# Side-chain edits in a minibinder against ribosomal protein uS19c

The binder covers a mixed surface on small ribosomal subunit protein uS19c: a tryptophan in a loop, aromatic side chains on nearby strands, an arginine in another loop, and a helix rich in charged residues. All structures and outcomes here are computed predictions, and none has been checked by experiment.

Target sequence: MTRSIKKGPFVADHLLKKIEKFNAQGQKKVLTTWSRSSTILPVMIGHTISTYNGREFIPVFVTDQMVGHKLGEFAPTRTFKGHVKSDKKAKRR

Starting binder, 86 residues in three helices: SEELSEEEERRVREEAEELMADLRRDVRRYLRSGESYRDVISTLRKLVRATPESEDPNDAAYNARMRRRTRELIREVEAALAAAEQ

Structure prediction before any mutation:
Amino acid sequence: MTRSIKKGPFVADHLLKKIEKFNAQGQKKVLTTWSRSSTILPVMIGHTISTYNGREFIPVFVTDQMVGHKLGEFAPTRTFKGHVKSDKKAKRR
Amino acid sequence: SEELSEEEERRVREEAEELMADLRRDVRRYLRSGESYRDVISTLRKLVRATPESEDPNDAAYNARMRRRTRELIREVEAALAAAEQ
């Protein structure tokens, strides 16, 4: 089994259909999605996709270099609270 | 308005449930790291309000499910807040 089609890149069906519709209509409207795990496809280039980042929707303008990455990589997920992060840092100079 | 096929409806449900699992994990992480119940509830309410309306049936069904499921999560956090205040 050299290739697994079922384990290929995940793309939310509702997002892909909406992008294809906008492209057919020549529209570049902002799209909002929860699906930060969707893979960026070439048909998405030039769109701004407002993507859930763990707290809010962040606008992500899709460029050619983003293809193959997940939307969430460009809408960072919430990290640990700053208190924990700074408490863990050894600020020795 | 257009109706979804059973296959489309199942895909919408599966996609939304995957994201709800992640959102629930995020909420648990927020609370364990010391974020207040009230701040988490406020964040979830903002997400519900920001989820768009759509004229596309697939997108509309997906967004409606996300709103409903996120509101259920809000009620769960509200119940946890009430229990903690006893």
């Amino acid at each position: 089994m050299t290739r697994s089609i079922k384990k290929g890149p995940f793309v939310a069906d509702h997002l892909l259909k909406k992008i294809e519709k906008f492209n057919a209509q020549g529209q570049k409207k902002v799209l909002t999605t929860w699906s930060r795990s969707s893979t960026i496809l070439p048909v998405m280039i030039g769109h701004t996709i407002s993507t859930y980042n763990g707290r809010e929707f962040i606008p992500v303008f899709v460029t050619d270099q983003m293809v193959g990455h997940k939307l969430g990589e460009f809408a960072p997920t919430r990290t640990f609270k700053g208190h924990v992060k700074s408490d863990k840092k050894a600020k020795r100079r | 308005s257009e109706e979804l096929s059973e296959e489309e409806e199942r895909r919408v449900r599966e996609e939304a449930e995957e994201l709800m699992a992640d959102l629930r994990r995020d909420v648990r992480r927020y609370l364990r790291s010391g974020e207040s119940y009230r701040d988490v509830i406020s964040t979830l309410r903002k997400l519900v309000r920001a989820t768009p309306e759509s004229e596309d049936p697939n997108d509309a069904a997906y967004n409606a499910r996300m709103r409903r499921r996120t509101r259920e999560l809000i009620r769960e956090v509200e119940a946890a807040l009430a229990a903690a205040e006893q």

The starting design is the first lead, and each variant is built from and compared with the current lead.

## 1. Pro52Arg

The predicted verdict on Pro52Arg is strongly detrimental. Binder Pro52 sits in a loop against target Thr32, and with arginine the binder has no reliable placement. Losing proline's rigidity or adding a long, charged chain may be responsible. Proline stays.

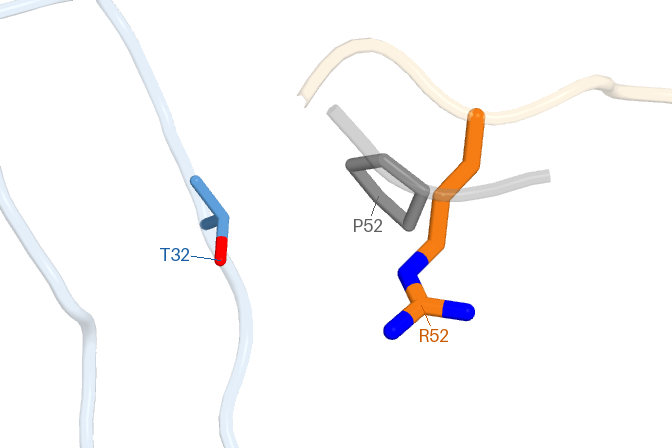
Pro52Arg beside target Thr32, with the old side chain gray, the new one orange and target residues blue. Dashes in these pictures mark polar contacts in a single prediction; the discussion ignores those that don't recur across predictions.

## 2. Asn58Tyr

For predicted binding, Asn58Tyr is neutral. On binder helix 3, asparagine only grazes target Asp13, His14 and Lys17, whereas tyrosine rests against them. Binder Ser54 also gains a hydrogen bond to target Lys18. The added contact brings no evident benefit, and the edit is dropped.

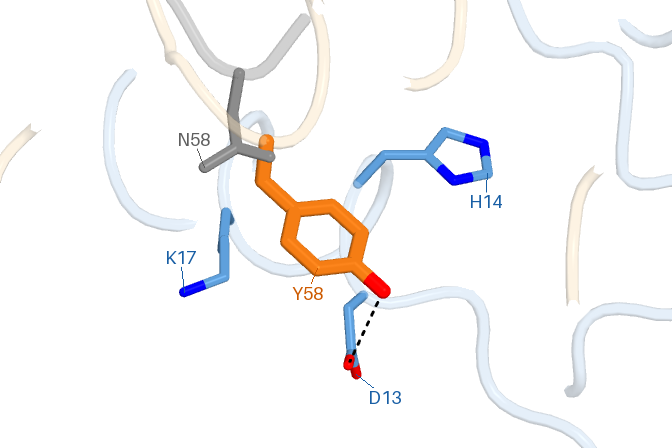
Asn58Tyr with target Asp13, His14 and Lys17.

## 3. Glu35Gln and Thr51Val

As a result of Glu35Gln and Thr51Val, much predicted affinity is lost. In the current lead's loops, Glu35 forms a salt bridge with target Arg55, and Thr51 hydrogen-bonds to target Trp34. The edits roughly preserve size but remove a charge and a hydroxyl, and the binding arrangement becomes uncertain. Either could be responsible, and neither is kept.

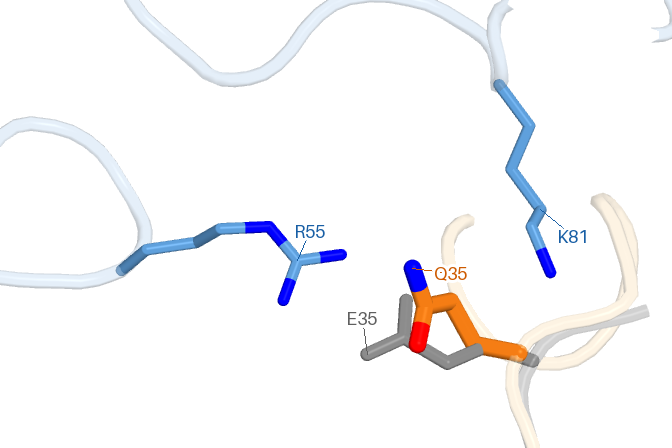
Glu35Gln, overlaid on the earlier design's pose, with target Arg55 and Lys81.

## 4. Asp22Leu and Ala50Glu

Should the binder carry Asp22Leu and Ala50Glu, its affinity is expected to fall. Binder Asp22, on helix 1, has no consistent target partner, while Ala50, on helix 2, touches target Phe57. The variant yields no dependable complex. A carboxylate may suit that ring poorly, but the two effects cannot be separated. Both edits are dropped.

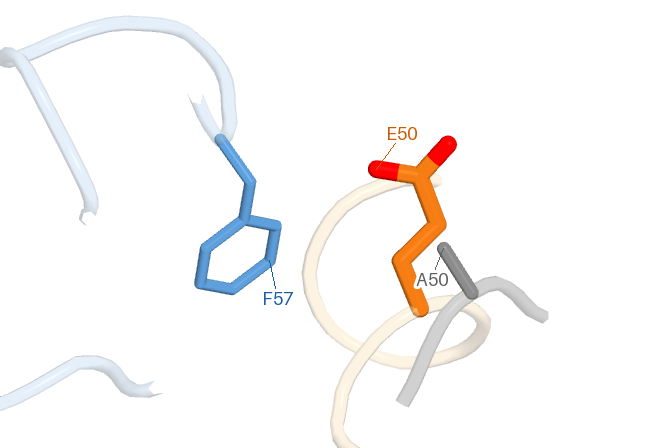
Ala50Glu beside target Phe57.

## 5. Leu19Asp

The computed verdict on Leu19Asp is strongly beneficial. Both side chains lie against target Trp34 and Ser35 from binder helix 1, but the pose shifts and binder Tyr30 gains packing against target Gly54. A shorter, polar group may suit this target loop better, though the contacts do not explain so large a gain. This variant becomes the current lead.

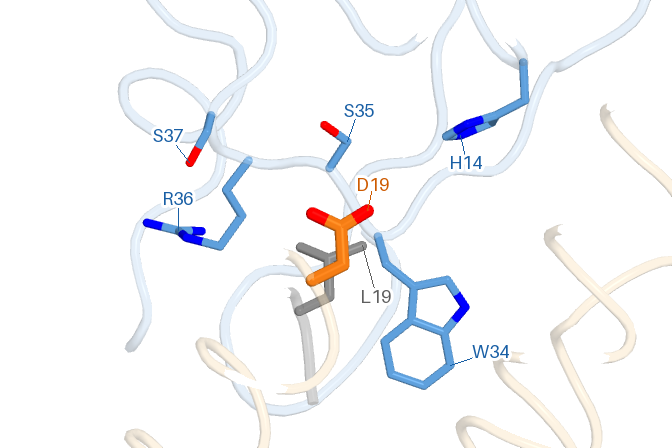
Leu19Asp with target His14, Trp34, Ser35, Arg36 and Ser37.

## 6. Leu47Phe and Asp59Lys

For modelled binding, Leu47Phe with Asp59Lys is highly detrimental. Binder Leu47, on helix 2, nestles among target Trp34, Tyr52, Arg55, Glu56 and Phe57. Binder Asp59, on helix 3, forms a salt bridge with target Lys18. The variant cannot be placed reliably, perhaps through crowding by the ring, repulsion between lysines, or both. The current lead stands.

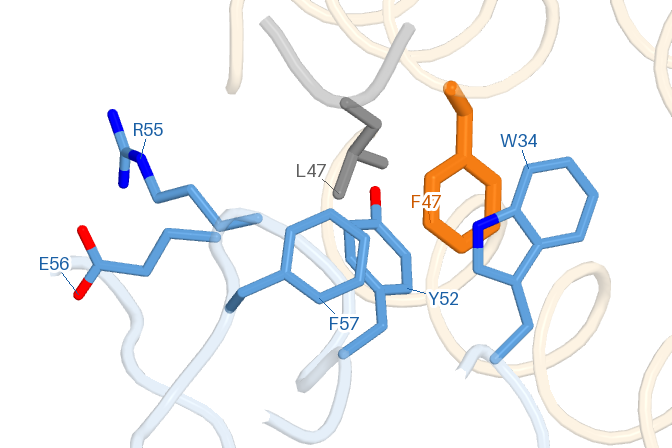
Leu47Phe among target Trp34, Tyr52, Arg55, Glu56 and Phe57.

## 7. Leu47Ile

As a result of Leu47Ile, predicted affinity drops sharply. Leucine's fit among the target aromatics gives way to an ill-defined complex. Isoleucine is equally large and similarly hydrophobic but branches nearer the backbone, which suggests that this site is sensitive to shape. Leucine stays.

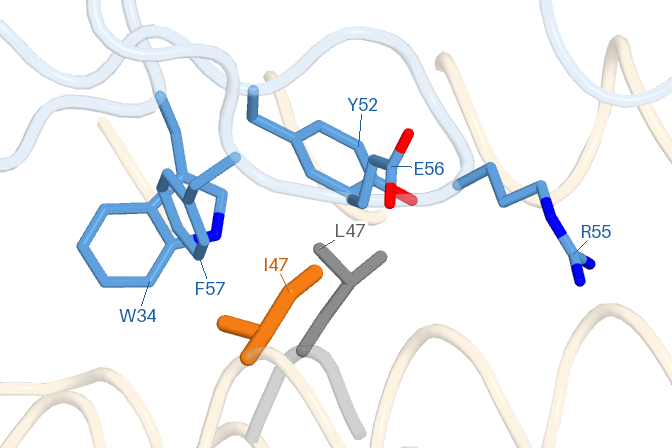
Leu47Ile among target Trp34, Tyr52, Arg55, Glu56 and Phe57.

## 8. Leu23Met

Should the binder carry Leu23Met, its affinity is predicted to hold steady. From helix 1, methionine meets target Trp34 and Tyr52 as leucine does. Binder Thr51 gains contact with that tryptophan while binder Leu47 loses it, possibly an even trade. The edit is not kept.

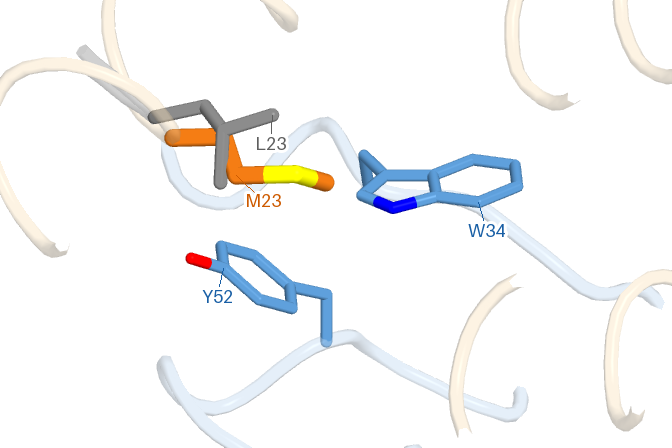
Leu23Met with target Trp34 and Tyr52.

## 9. Tyr30Lys

The predicted verdict on Tyr30Lys is inconsequential. On binder helix 1, lysine preserves tyrosine's hydrogen bond to the backbone of target Gly54. It gives up the ring's packing there and against target Arg55, and brings a positive charge near that arginine. The retained bond may matter more than the ring. The current lead is unchanged.

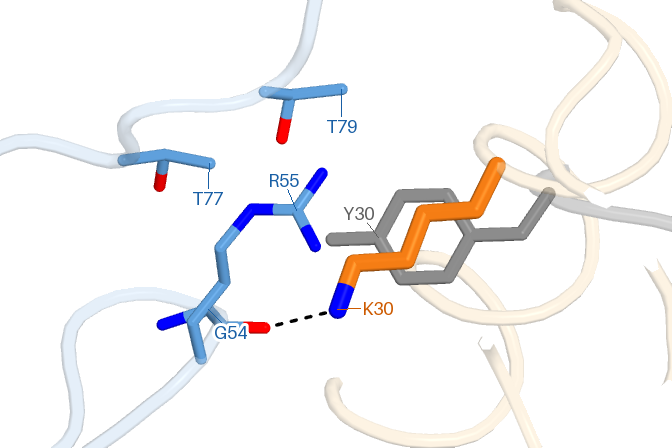
Tyr30Lys with target Gly54, Arg55, Thr77 and Thr79.

## 10. Leu23Val

For predicted binding, Leu23Val is beneficial. Valine keeps leucine's partners, target Trp34 and Tyr52, so the contacts alone do not explain the gain. Since the longer methionine is neutral, a compact side chain may simply settle more easily against these rings. The current lead now carries Leu19Asp and Leu23Val.

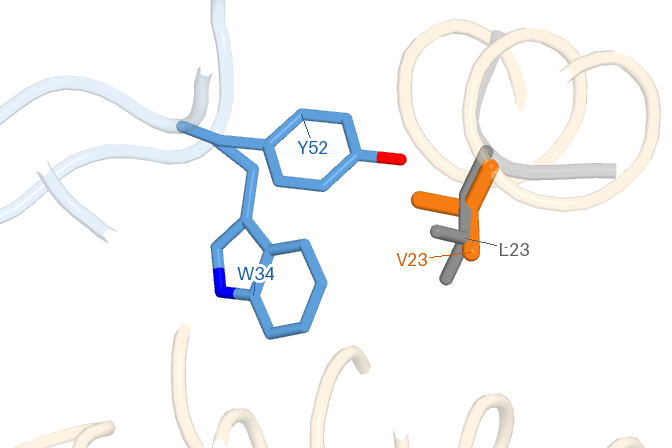
Leu23Val with target Trp34 and Tyr52.

## 11. Asp56Ile

As a result of Asp56Ile, computed affinity is neither gained nor lost. This binder loop position exchanges a salt bridge with target Lys21 for nonpolar contact with target Lys18, Lys21 and Phe22. Binder Asn58 adds a hydrogen bond to target Asp13. Lysine's hydrocarbon stem offers a greasy surface, so packing may offset the lost charge pair. The current lead stands.

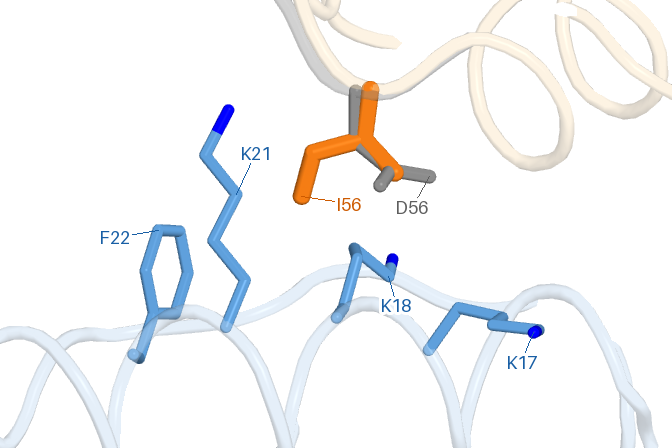
Asp56Ile with target Lys17, Lys18, Lys21 and Phe22.

## 12. Glu15Met and Asp56Glu

Should the binder carry Glu15Met and Asp56Glu, its predicted affinity will fall. Binder Glu15, on helix 1, hydrogen-bonds to the backbone of target Asp13 and His14 and to the histidine side chain. Methionine loses these bonds and touches target Phe10. Binder Glu56 abandons the salt bridge with target Lys21 to lie against target Lys17.

New contacts from binder Arg11, Glu18 and Thr51 to target Asp13, Lys7 and Trp34, respectively, do not compensate. The lost hydrogen bonds are a plausible cause, though neither edit is isolated. Both are dropped.

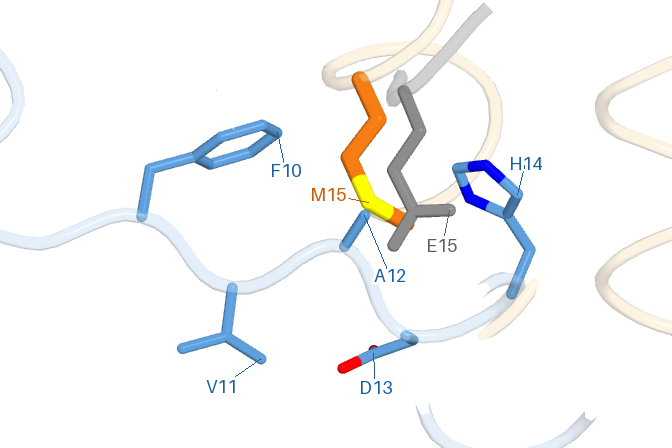
Glu15Met with target Phe10, Val11, Ala12, Asp13 and His14.

## 13. Tyr30Glu and Ala50Val

The modelled verdict on Tyr30Glu with Ala50Val is detrimental. Binder Glu30 forms a salt bridge with target Arg55 but lacks the bond to target Gly54 that tyrosine and lysine can both donate. Binder Val50 still meets target Phe57, and binder Arg11 pairs with target Asp13. The missing bond or valine's extra bulk could explain the decline. Neither edit is kept.

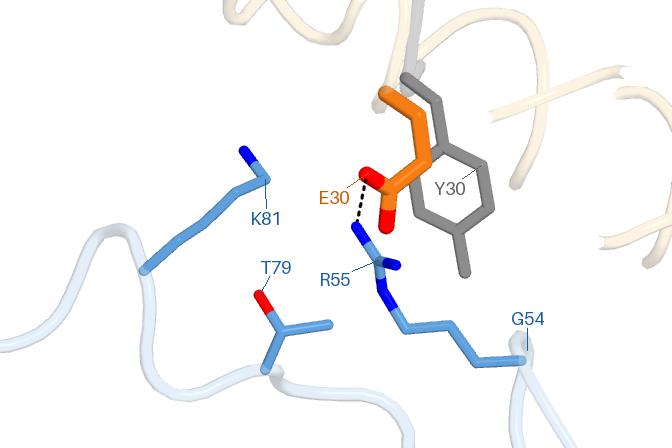
Tyr30Glu with target Gly54, Arg55, Thr79 and Lys81.

## 14. Glu18Arg and Asp56Ile

As a result of Glu18Arg and Asp56Ile, predicted affinity is gained. On binder helix 1, Glu18 has no lasting partner, whereas arginine reaches target Phe10. Binder Ile56 again trades a salt bridge for packing, here against target Lys18 and Lys21. Binder Arg11 pairs with target Asp13, and binder Thr70 meets target Trp34, whose backbone loses a hydrogen bond with binder Tyr62.

Because Asp56Ile alone is neutral, the gain probably comes from arginine, which associates well with aromatic rings, or from the combination. Both edits join the current lead.

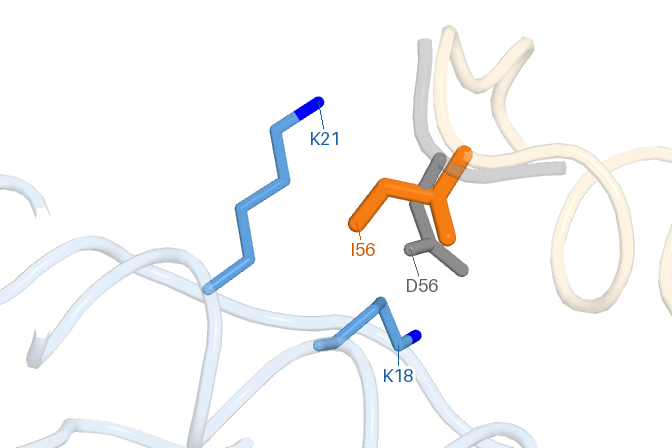
Asp56Ile with target Lys18 and Lys21.

## 15. Ala50Tyr

For computed binding, Ala50Tyr is severely detrimental. Alanine's methyl group sits against target Phe57, and with tyrosine no trustworthy complex emerges. Limited room is a likely reason, consistent with the paired variants carrying glutamate or valine here. Alanine stays.

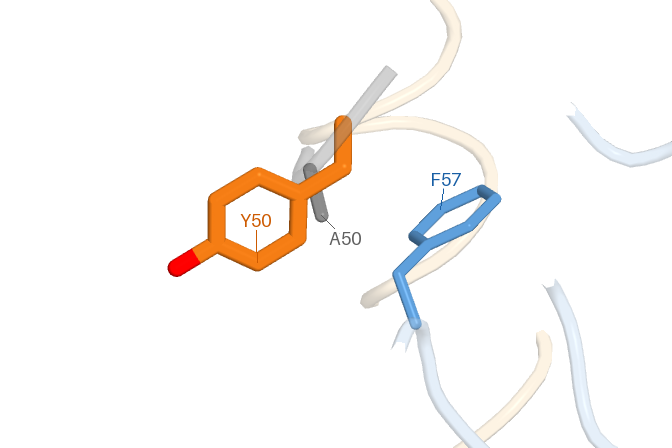
Ala50Tyr, overlaid on the earlier design's pose, beside target Phe57.

## 16. Glu15Phe

Should the binder carry Glu15Phe, its affinity is expected to fall. The ring lies along target Phe10, Ala12, Asp13 and His14 but cannot make glutamate's hydrogen bonds. Target Trp34 gains a hydrogen bond with binder Thr51 and loses contact with binder Thr70, while binder Ile56 reaches target Lys17. As in the methionine variant, packing seems a poor substitute for the polar network. The edit is dropped.

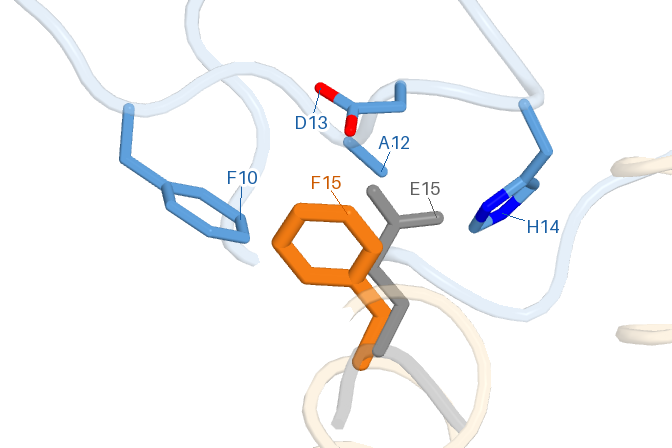
Glu15Phe with target Phe10, Ala12, Asp13 and His14.

## The best design and what the target favors

Variant 14 is the best overall, carrying Glu18Arg, Leu19Asp, Leu23Val and Asp56Ile. It is predicted to bind far better than the start, with a confidently modelled interface.

Final sequence: SEELSEEEERRVREEAERDMADVRRDVRRYLRSGESYRDVISTLRKLVRATPESEIPNDAAYNARMRRRTRELIREVEAALAAAEQ

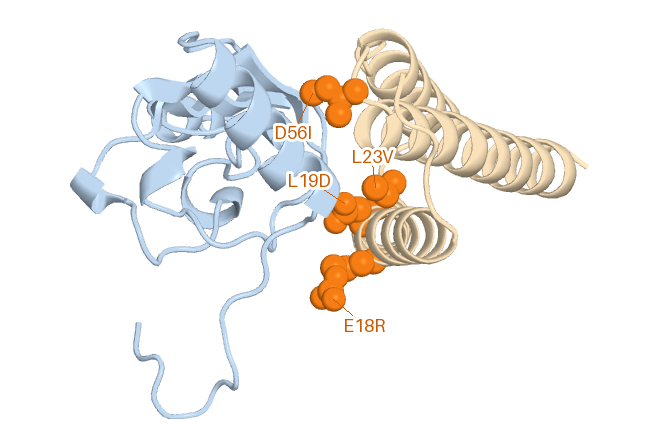
The final complex, with the target pale blue, the binder pale orange and side chains that differ from the start as orange spheres.

The predictions favor closely fitted nonpolar side chains against target Trp34, Tyr52 and Phe57: valine at binder position 23, leucine at 47 and alanine at 50. They also favor binder Pro52 against target Thr32, and strongly prefer aspartate to leucine at binder position 19.

Around this core, they favor binder Glu15 bonded to target Asp13 and His14, probably with arginine at binder position 18 and a hydrogen-bond donor at 30. The salt bridges of binder Glu35 and Asp59 look worth preserving, although each is altered only alongside another edit. Binder positions 56 and 58 are more tolerant.

The predictions argue against isoleucine at binder position 47, bulk at 50, arginine at 52, and exchanging the hydrogen bonds at 15 for hydrophobic contact.